The target is a CARD domain-containing protein from Chromadorea: MMSADSQTLPCSRPLADLRIEQAYHLDQLRSKLTGLDMRDLVPQLVARQVLRSQEMSEVYSKEKREDQVDKLIEILKTKNHWLGPLIDALIRSGQATLAKELLAISRTKNN

The starting binder is an antibody Fv: VH: EVQLVQSGAEVKKPGASVKVSCKASGYNINHYGTHWVRQAPGQGLEWIGGIVPVLDLTVYRRKFQGRVTMTADTSTSTVYMELSSLRSEDTAVYYCARREFGRGFDVWGQGTLVTVSS VL: DVQVTQSPSSLSASVGDRVTITCRSSQSLEQSDGYSELSWYLHKPGKAPQLLIYEASNRASGVPDRFSGSGSGTDFTLTISSLQPEDFATYYCMQSSLDPLTFGQGTKVEIK

Predicted complex (target, then binder):
Amino acid sequence: MMSADSQTLPCSRPLADLRIEQAYHLDQLRSKLTGLDMRDLVPQLVARQVLRSQEMSEVYSKEKREDQVDKLIEILKTKNHWLGPLIDALIRSGQATLAKELLAISRTKNN
Amino acid sequence: EVQLVQSGAEVKKPGASVKVSCKASGYNINHYGTHWVRQAPGQGLEWIGGIVPVLDLTVYRRKFQGRVTMTADTSTSTVYMELSSLRSEDTAVYYCARREFGRGFDVWGQGTLVTVSS
Amino acid sequence: DVQVTQSPSSLSASVGDRVTITCRSSQSLEQSDGYSELSWYLHKPGKAPQLLIYEASNRASGVPDRFSGSGSGTDFTLTISSLQPEDFATYYCMQSSLDPLTFGQGTKVEIK
């Protein structure tokens, strides 16, 4: 596992393959996230150090909610650590059903 | 400020049940996983199971399936673990501990000694 | 079930020593986001365990800089850069990537 400051991914698979899998899961979430207010979600991701403050500003700079969600998804596709923090943020935002769906998706990988 | 306080030590006979309480203060138990971990004398740590109240999610380690029940009462901020059909090998210190997804157990109760003897 | 095996089972060290403890998982702990949910705990008799490291390399709040974690997939390491008197304890790794959650058997660090 790399440190929080490291740019090197400590994983057993090629980086390109990992990015494809992450993108697939995040694309499945896009339509479900458009129903949410990004101001309820994004600050929690900053507190968990998934997003930087600058990236939060980039999300908020979009006027339409669906554009904010698209920006968030775009940013998350570049991150190495978002799954647990996103589940926690959804729970605290009153989105228990979506949190359970995300948890179920994460547990149905090839086992 | 954040803490977990467990009920006191219990002495039980084989075949009985024990119910240990874990009262939380300083946070909302609905939003965290609360797990139970035990340590028998001279042994390491063993995970028993966990509950995430807001998700209506409970997971038990297979060896305890059928003997353990975990419940939460959010109105009193208390999680319970009940272990039935006790055996002498169930003698251990039982801990409750909380976690968020993707993190470890950051807050632990003080532990509850359960002794099973004839 | 995922087996998590620590090495060594015990060691003797002096104050100021660098200590390294390893944790090996029988299966990859890599999650869909590439991270492994591997945590490290310090445990002293009569006290509750104390979280040191989560997600293999993140120090928990209030944990001194001398503690660091590394690794991914199946091989993980806890390092104490300069052992202090309060660090003599038993250390456990735990994986939470796969159900059931499993602990290593422990590594006892004793004063020499």

The site combines a helical surface with neighboring loops. VH meets the helices around target Asp88, Ile91, Arg92 and Leu103, while VL reaches target Pro10 to Arg13, Asn80 to Leu83, and Arg107. Binder residues are marked VH or VL, and numbering runs sequentially along each chain. All structures and binding outcomes here are computed predictions, not measured results. Each variant is compared with the reference, the best design so far.

## Variant 1

Q: What does VL G34M do in CDR-L1?

A: It is favored by the calculation and becomes the reference. VL Gly34 only grazes the target, whereas methionine lies against target Leu15, Leu18 and Arg19. The added nonpolar contact may help in this setting, but it is not the only change: the binder shifts, losing hydrogen bonds from VH Tyr32 to target Arg92 and from VL Glu30 to target Ser12.

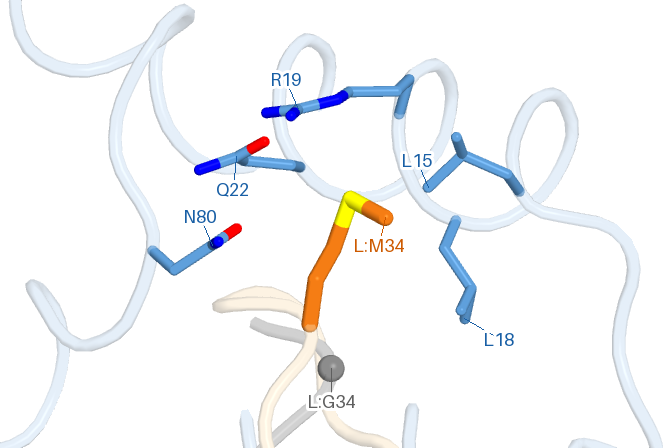
VL G34M, with the old residue in gray, the new one in orange, and target Leu15, Leu18 and Arg19 in blue. Here and below, any dashes link polar atoms that lie close in one sampled model; a bond that most other predictions lack is treated as absent in the text.

## Variant 2

Q: How does VH H31D + VL D33N + VL M34G + VL D99L fare?

A: The calculation strongly disfavors it and finds no reliable binding arrangement. In the reference, VH His31 rests on target Ile91 and Arg92, VL Asp33 on target Trp82 and Leu83, and VL Asp99 forms a salt bridge with target Arg107. Leucine cannot keep that bridge, nor glycine the methionine's packing, but no single replacement can be blamed.

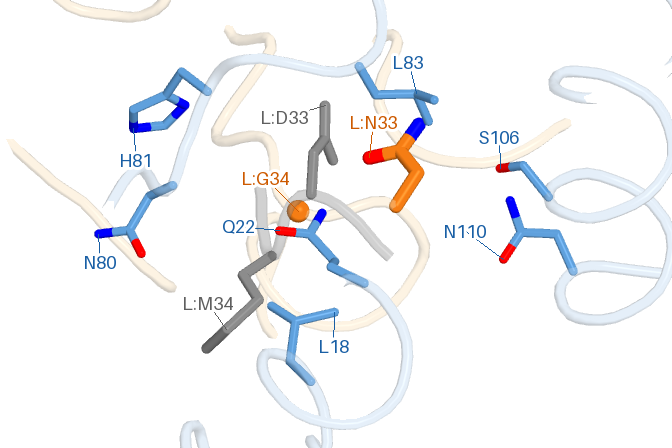
VL D33N + VL M34G near target Leu18, Asn80, His81 and Leu83.

## Variant 3

Q: What follows from VH Y32E + VH L55M + VH E100M + VL S32N?

A: The set is computed to be highly unfavorable, and its placement is uncertain. In the reference, VH Leu55 sits against target Ile91 and Ala96, VL Ser32 hydrogen-bonds to target His25, and VH Tyr32 brushes target Arg92. VH Glu100 pairs with target Arg48 and Arg92, so removing its charge is one plausible cost among several.

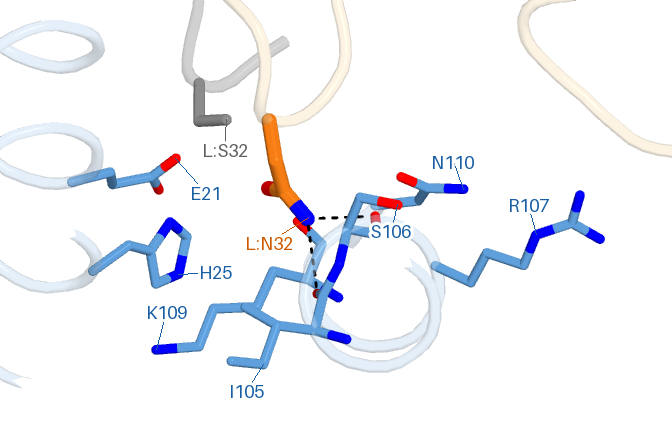
VL S32N with target Glu21, His25, Ser106 and Asn110.

## Variant 4

Q: What about VH H31F + VL Q31D + VL M34G + VL D99I?

A: This variant is heavily disfavored, with no dependable model of the complex. It gives up the VL Met34 side chain and the charge facing target Arg107. It also places a larger ring by target Ile91 and Arg92, and an acid where VL Gln31 skims target Leu18 and Asn110. These effects cannot be separated.

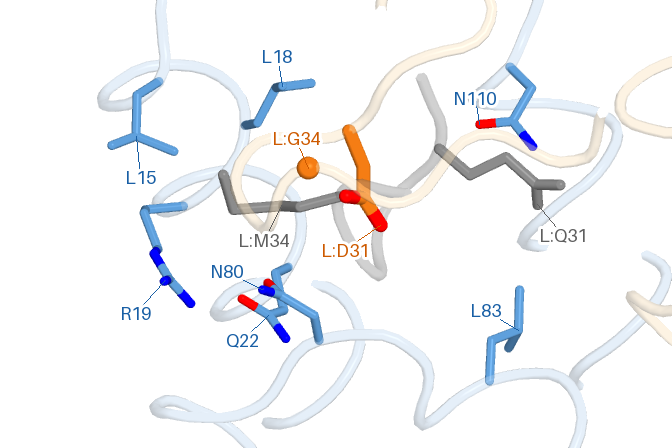
VL M34G + VL Q31D, laid onto the earlier pose, near target Leu15, Leu18, Arg19 and Asn110.

## Variant 5

Q: What happens with VH F101L in CDR-H3?

A: It is computed to be very unfavorable, leaving no trustworthy pose. VH Phe101 nestles among target Gly84, Ile87, Asp88, Ile91 and Leu103, while its backbone hydrogen-bonds to target Arg48 and Asp88. Leucine is also hydrophobic, so this patch probably needs the size and flat shape of the ring.

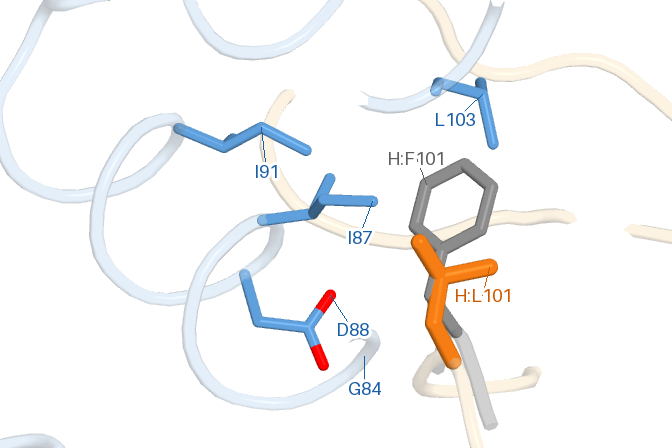
VH F101L among target Gly84, Ile87, Asp88, Ile91 and Leu103.

## Variant 6

Q: How does VL L101A in CDR-L3 compare?

A: The calculation is essentially indifferent, and the reference stays. Neither side chain makes lasting contact with the target. Elsewhere, VH Tyr32 regains its hydrogen bond to target Arg92, while VL Met34 leaves target Leu15, Leu18 and Arg19. These changes may offset each other, or both may matter little.

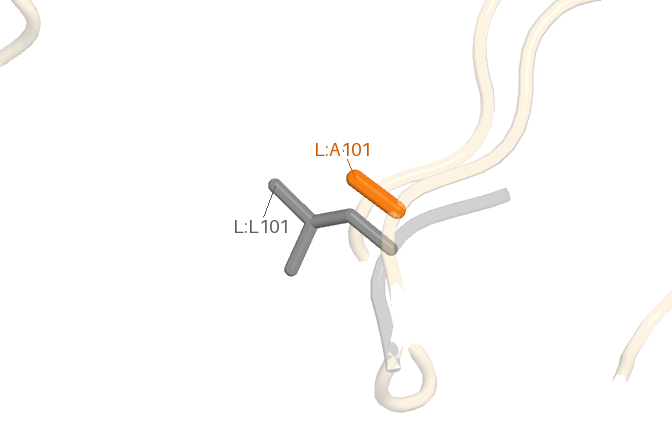
VL L101A, with no target residue close enough to draw.

## Variant 7

Q: What is the effect of VH F101Y?

A: It is disfavored by the calculation, and its contacts cannot be assigned with confidence. Tyrosine keeps the ring that lies against target Ile87, Ile91 and Leu103 but adds a hydroxyl. That polar tip may be hard to fit, or costly to strip of water, in such nonpolar surroundings.

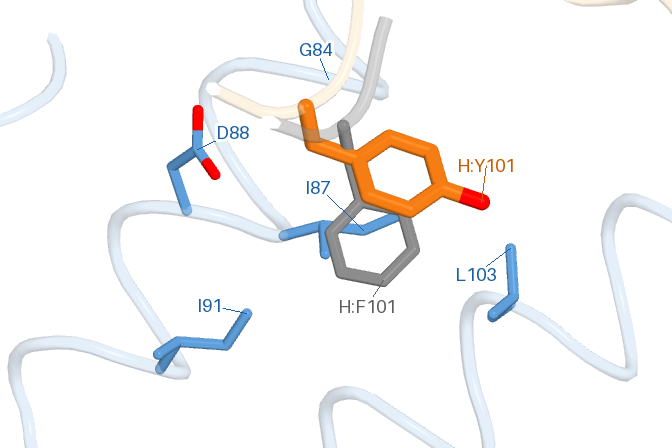
VH F101Y beside target Ile87, Ile91 and Leu103.

## Variant 8

Q: What does VH D56G do in CDR-H2?

A: It is computed to be about neutral and is not kept. VH Asp56 only brushes target Lys100, and glycine makes no stable contact, so little seems to be at stake. VL Asp33 gains a hydrogen bond to the backbone of target Leu83 without evident benefit.

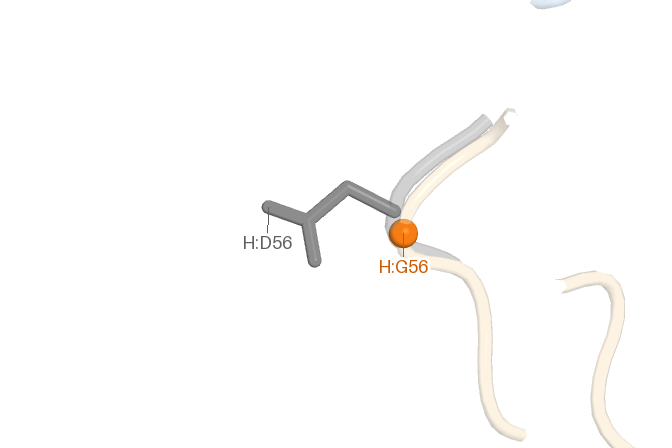
VH D56G, with no target residue within drawing range.

## Variant 9

Q: How does VH G102R in CDR-H3 turn out?

A: Arginine is strongly disfavored by the calculation, which cannot place the binder reliably. VH Gly102 lightly touches target Gly84. A long, positive side chain may crowd that helix and be repelled by nearby target Arg48.

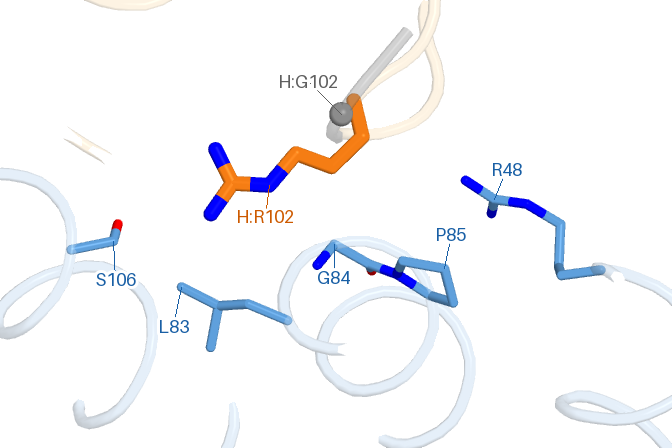
VH G102R near target Arg48, Leu83, Gly84 and Pro85.

## Variant 10

Q: What comes of VL D33Y in CDR-L1?

A: It is computed to be favorable, and joins VL Met34 in the new reference. The aspartate lies against target Trp82 and Leu83, whereas tyrosine spans target Leu83 and Ser106. VL Ser32 also gains a hydrogen bond to target Asn110. In this version of the loop, a ring may suit the leucine's surface better than a charge does.

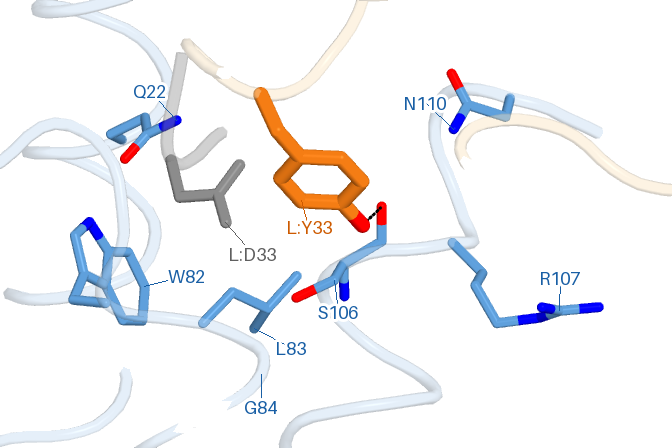
VL D33Y with target Trp82, Leu83, Ser106 and Asn110.

## Variant 11

Q: With VL Tyr33 in place, what does VL M34G do?

A: The computed result hardly moves, so methionine stays. VL Met34 contacts target Leu15, Leu18, Arg19, Gln22 and Asn80, while glycine merely skims that surface. The packing looks substantial but appears dispensable here, a reminder that a replacement's value can depend on its neighbors.

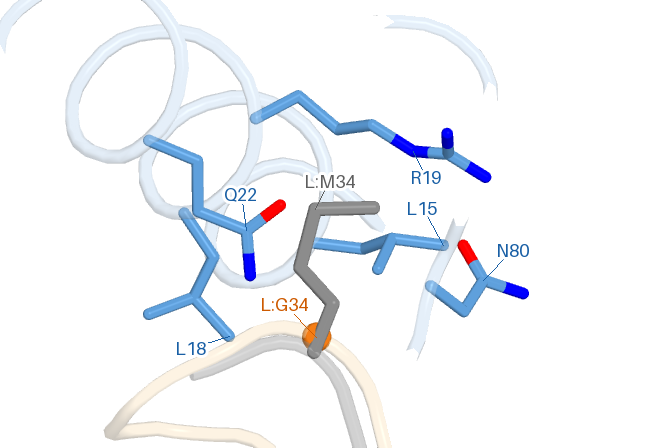
VL M34G facing target Leu15, Leu18, Arg19, Gln22 and Asn80.

## Variant 12

Q: How does VH F101Y + VH G102H + VL S28M + VL D99P compare?

A: The calculation disfavors it by a wide margin and settles on no clear pose. VH F101Y is already unfavorable alone. In addition, histidine adds bulk beside target Gly84, methionine replaces a serine resting on target Ser12, and proline removes the salt bridge to target Arg107. Any of these could deepen the loss.

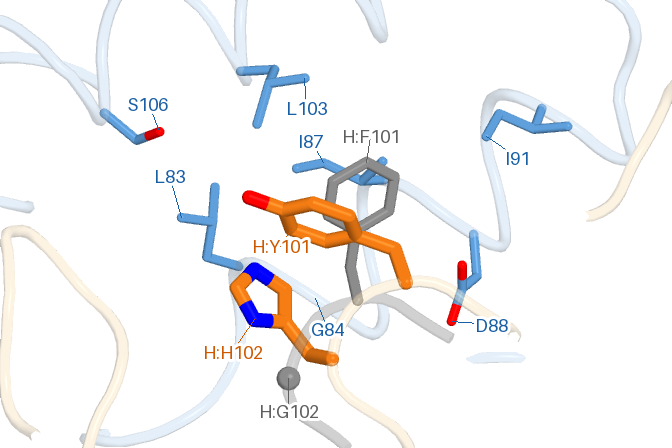
VH F101Y + VH G102H near target Gly84, Ile87, Asp88 and Leu103.

## Variant 13

Q: What happens with VL S36G in CDR-L1?

A: It is neither favored nor disfavored to any clear degree, and the reference holds. Both residues make only glancing contact with target His81. The binder nevertheless shifts: VL Tyr33 picks up target Leu18 and Gln22, while VL Met34 trades target Leu15, Leu18 and Arg19 for Leu83. The loop seems to have comparable alternative fits.

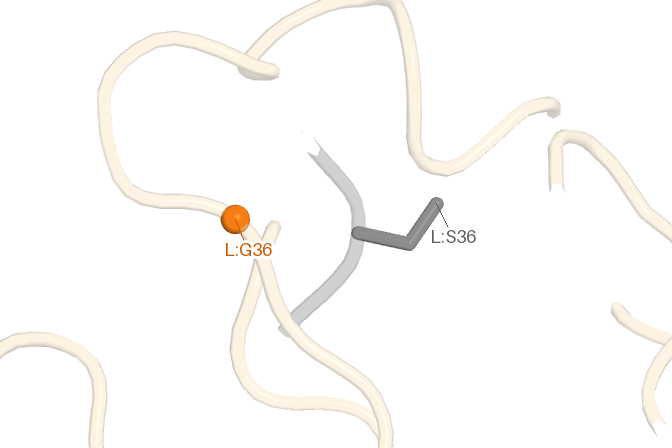
VL S36G, with the old binder laid onto the new pose and no target residue near enough to draw.

## Variant 14

Q: What is the result of VL M34Q?

A: Glutamine is computed to be roughly equivalent and is not adopted. It gives up the methionine's packing for faint contact with target Asn80 and Leu83, and VL Ser32 loses its hydrogen bond to target Asn110. Neither lost interaction appears essential in this reference.

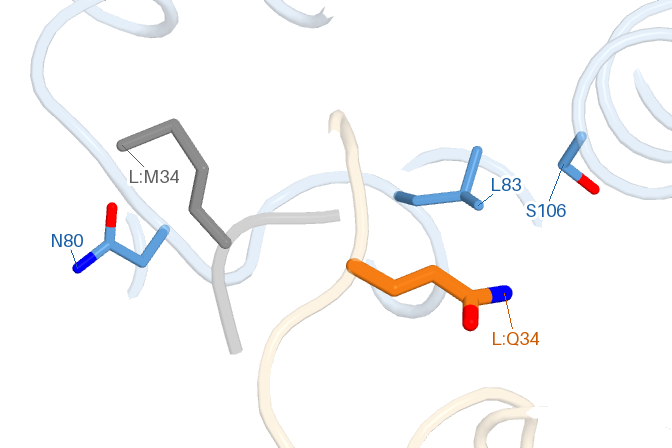
VL M34Q, with the old binder laid onto the new pose, near target Asn80, Leu83 and Ser106.

## Variant 15

Q: How does VH F101A fare?

A: Alanine is computed to be far less favorable, and no convincing complex emerges. Its backbone could in principle still bond to target Arg48 and Asp88, but a methyl group cannot span target Ile87, Ile91 and Leu103. The missing ring is the likely cause.

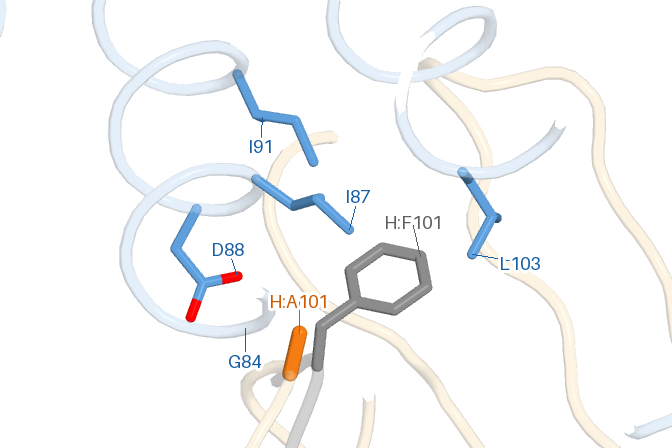
VH F101A with target Ile87, Asp88, Ile91 and Leu103.

## Variant 16

Q: What does VH R99K + VH G102S + VL Y33D + VL M34G do?

A: The calculation favors it, and all four replacements enter the reference. Where glycine only grazes target Gly84, VH Ser102 rests against it, hydrogen-bonds to target Arg48 and Asp88, and also bonds to Asp88 through its backbone. Neither arginine nor lysine at VH 99 holds a target contact. The VL replacements restore the starting residues, with VL Asp33 on target Leu83 and VL Gly34 scarcely engaged.

The binder shifts as well. VH His31 gains a hydrogen bond to the backbone of target Arg92, VL Glu30 bonds to target Ser12, and VH Val54 meets target Gly94. VH His31 and Val54 leave target Ile91, and VH Glu100 loses its salt bridge to target Arg48. The small, polar serine is a plausible source of the gain, but no variant tests it alone.

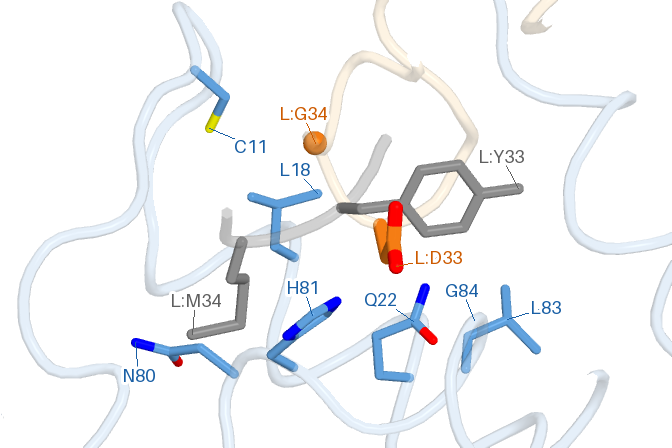
VL Y33D + VL M34G near target Cys11, Leu18, Asn80 and Leu83.

## Variant 17

Q: With VH Ser102 next door, what does VH F101L do?

A: It is strongly disfavored by the calculation and is not kept. Leucine retains contact with target Ile87 and Leu103 and the backbone hydrogen bond to target Asp88, but loses the ring's packing against target Gly84 and Ser106. VL Asp33 also leaves target Leu83. Leucine apparently covers too little of the patch.

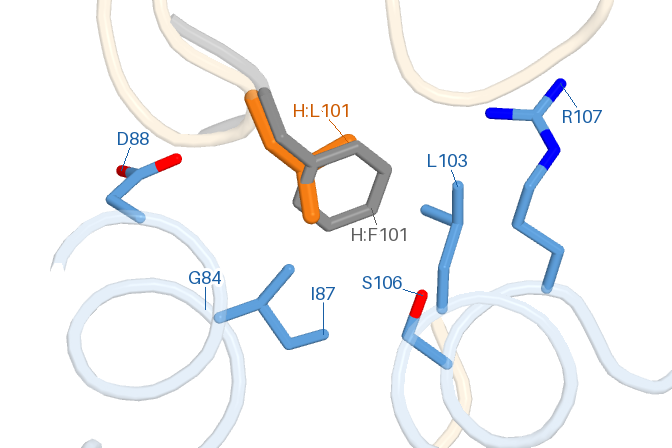
VH F101L among target Gly84, Ile87, Leu103 and Ser106.

## The resulting design

The best design overall is variant 16: VH: EVQLVQSGAEVKKPGASVKVSCKASGYNINHYGTHWVRQAPGQGLEWIGGIVPVLDLTVYRRKFQGRVTMTADTSTSTVYMELSSLRSEDTAVYYCARKEFSRGFDVWGQGTLVTVSS VL: DVQVTQSPSSLSASVGDRVTITCRSSQSLEQSDGYSELSWYLHKPGKAPQLLIYEASNRASGVPDRFSGSGSGTDFTLTISSLQPEDFATYYCMQSSLDPLTFGQGTKVEIK

It differs from the start only by VH R99K + VH G102S, yet is computed to be far more favorable, with a confidently predicted interface.

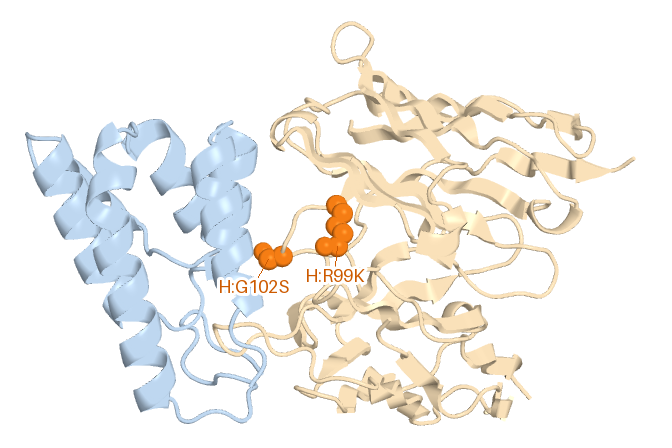
The whole final complex, with the target in pale blue, the binder in pale orange, and the VH R99K + VH G102S side chains as orange spheres.

## What the target wants

The predictions favor an interface built around CDR-H3. The clearest preference is phenylalanine at VH 101, against target Gly84, Ile87 and Leu103, with leucine, alanine and tyrosine all disfavored. At VH 102 they favor a small hydrogen-bonding side chain facing target Arg48 and Asp88, although serine's benefit is seen only together with VH Lys99. Arginine there is best avoided, and probably other bulky residues too.

Around this core, the favored design sets acids against target arginines, VH Glu100 with Arg92 and VL Asp99 with Arg107. It keeps nonpolar VH Leu55 on target Ile91 and Ala96, and the polar rings of VH His31 and Tyr32 on target Arg92. Variants that replace these residues are strongly disfavored, but always carry other changes, so their individual importance is less certain.

On the target's loops, the model places VL Glu30 at Ser12, VL Tyr35 against Pro10, Asn80 and His81, and VL Glu55 at His81, though no variant probes these positions. VL 33 and 34 are more permissive: larger side chains are favored in some settings, but the best predicted design has aspartate and glycine there.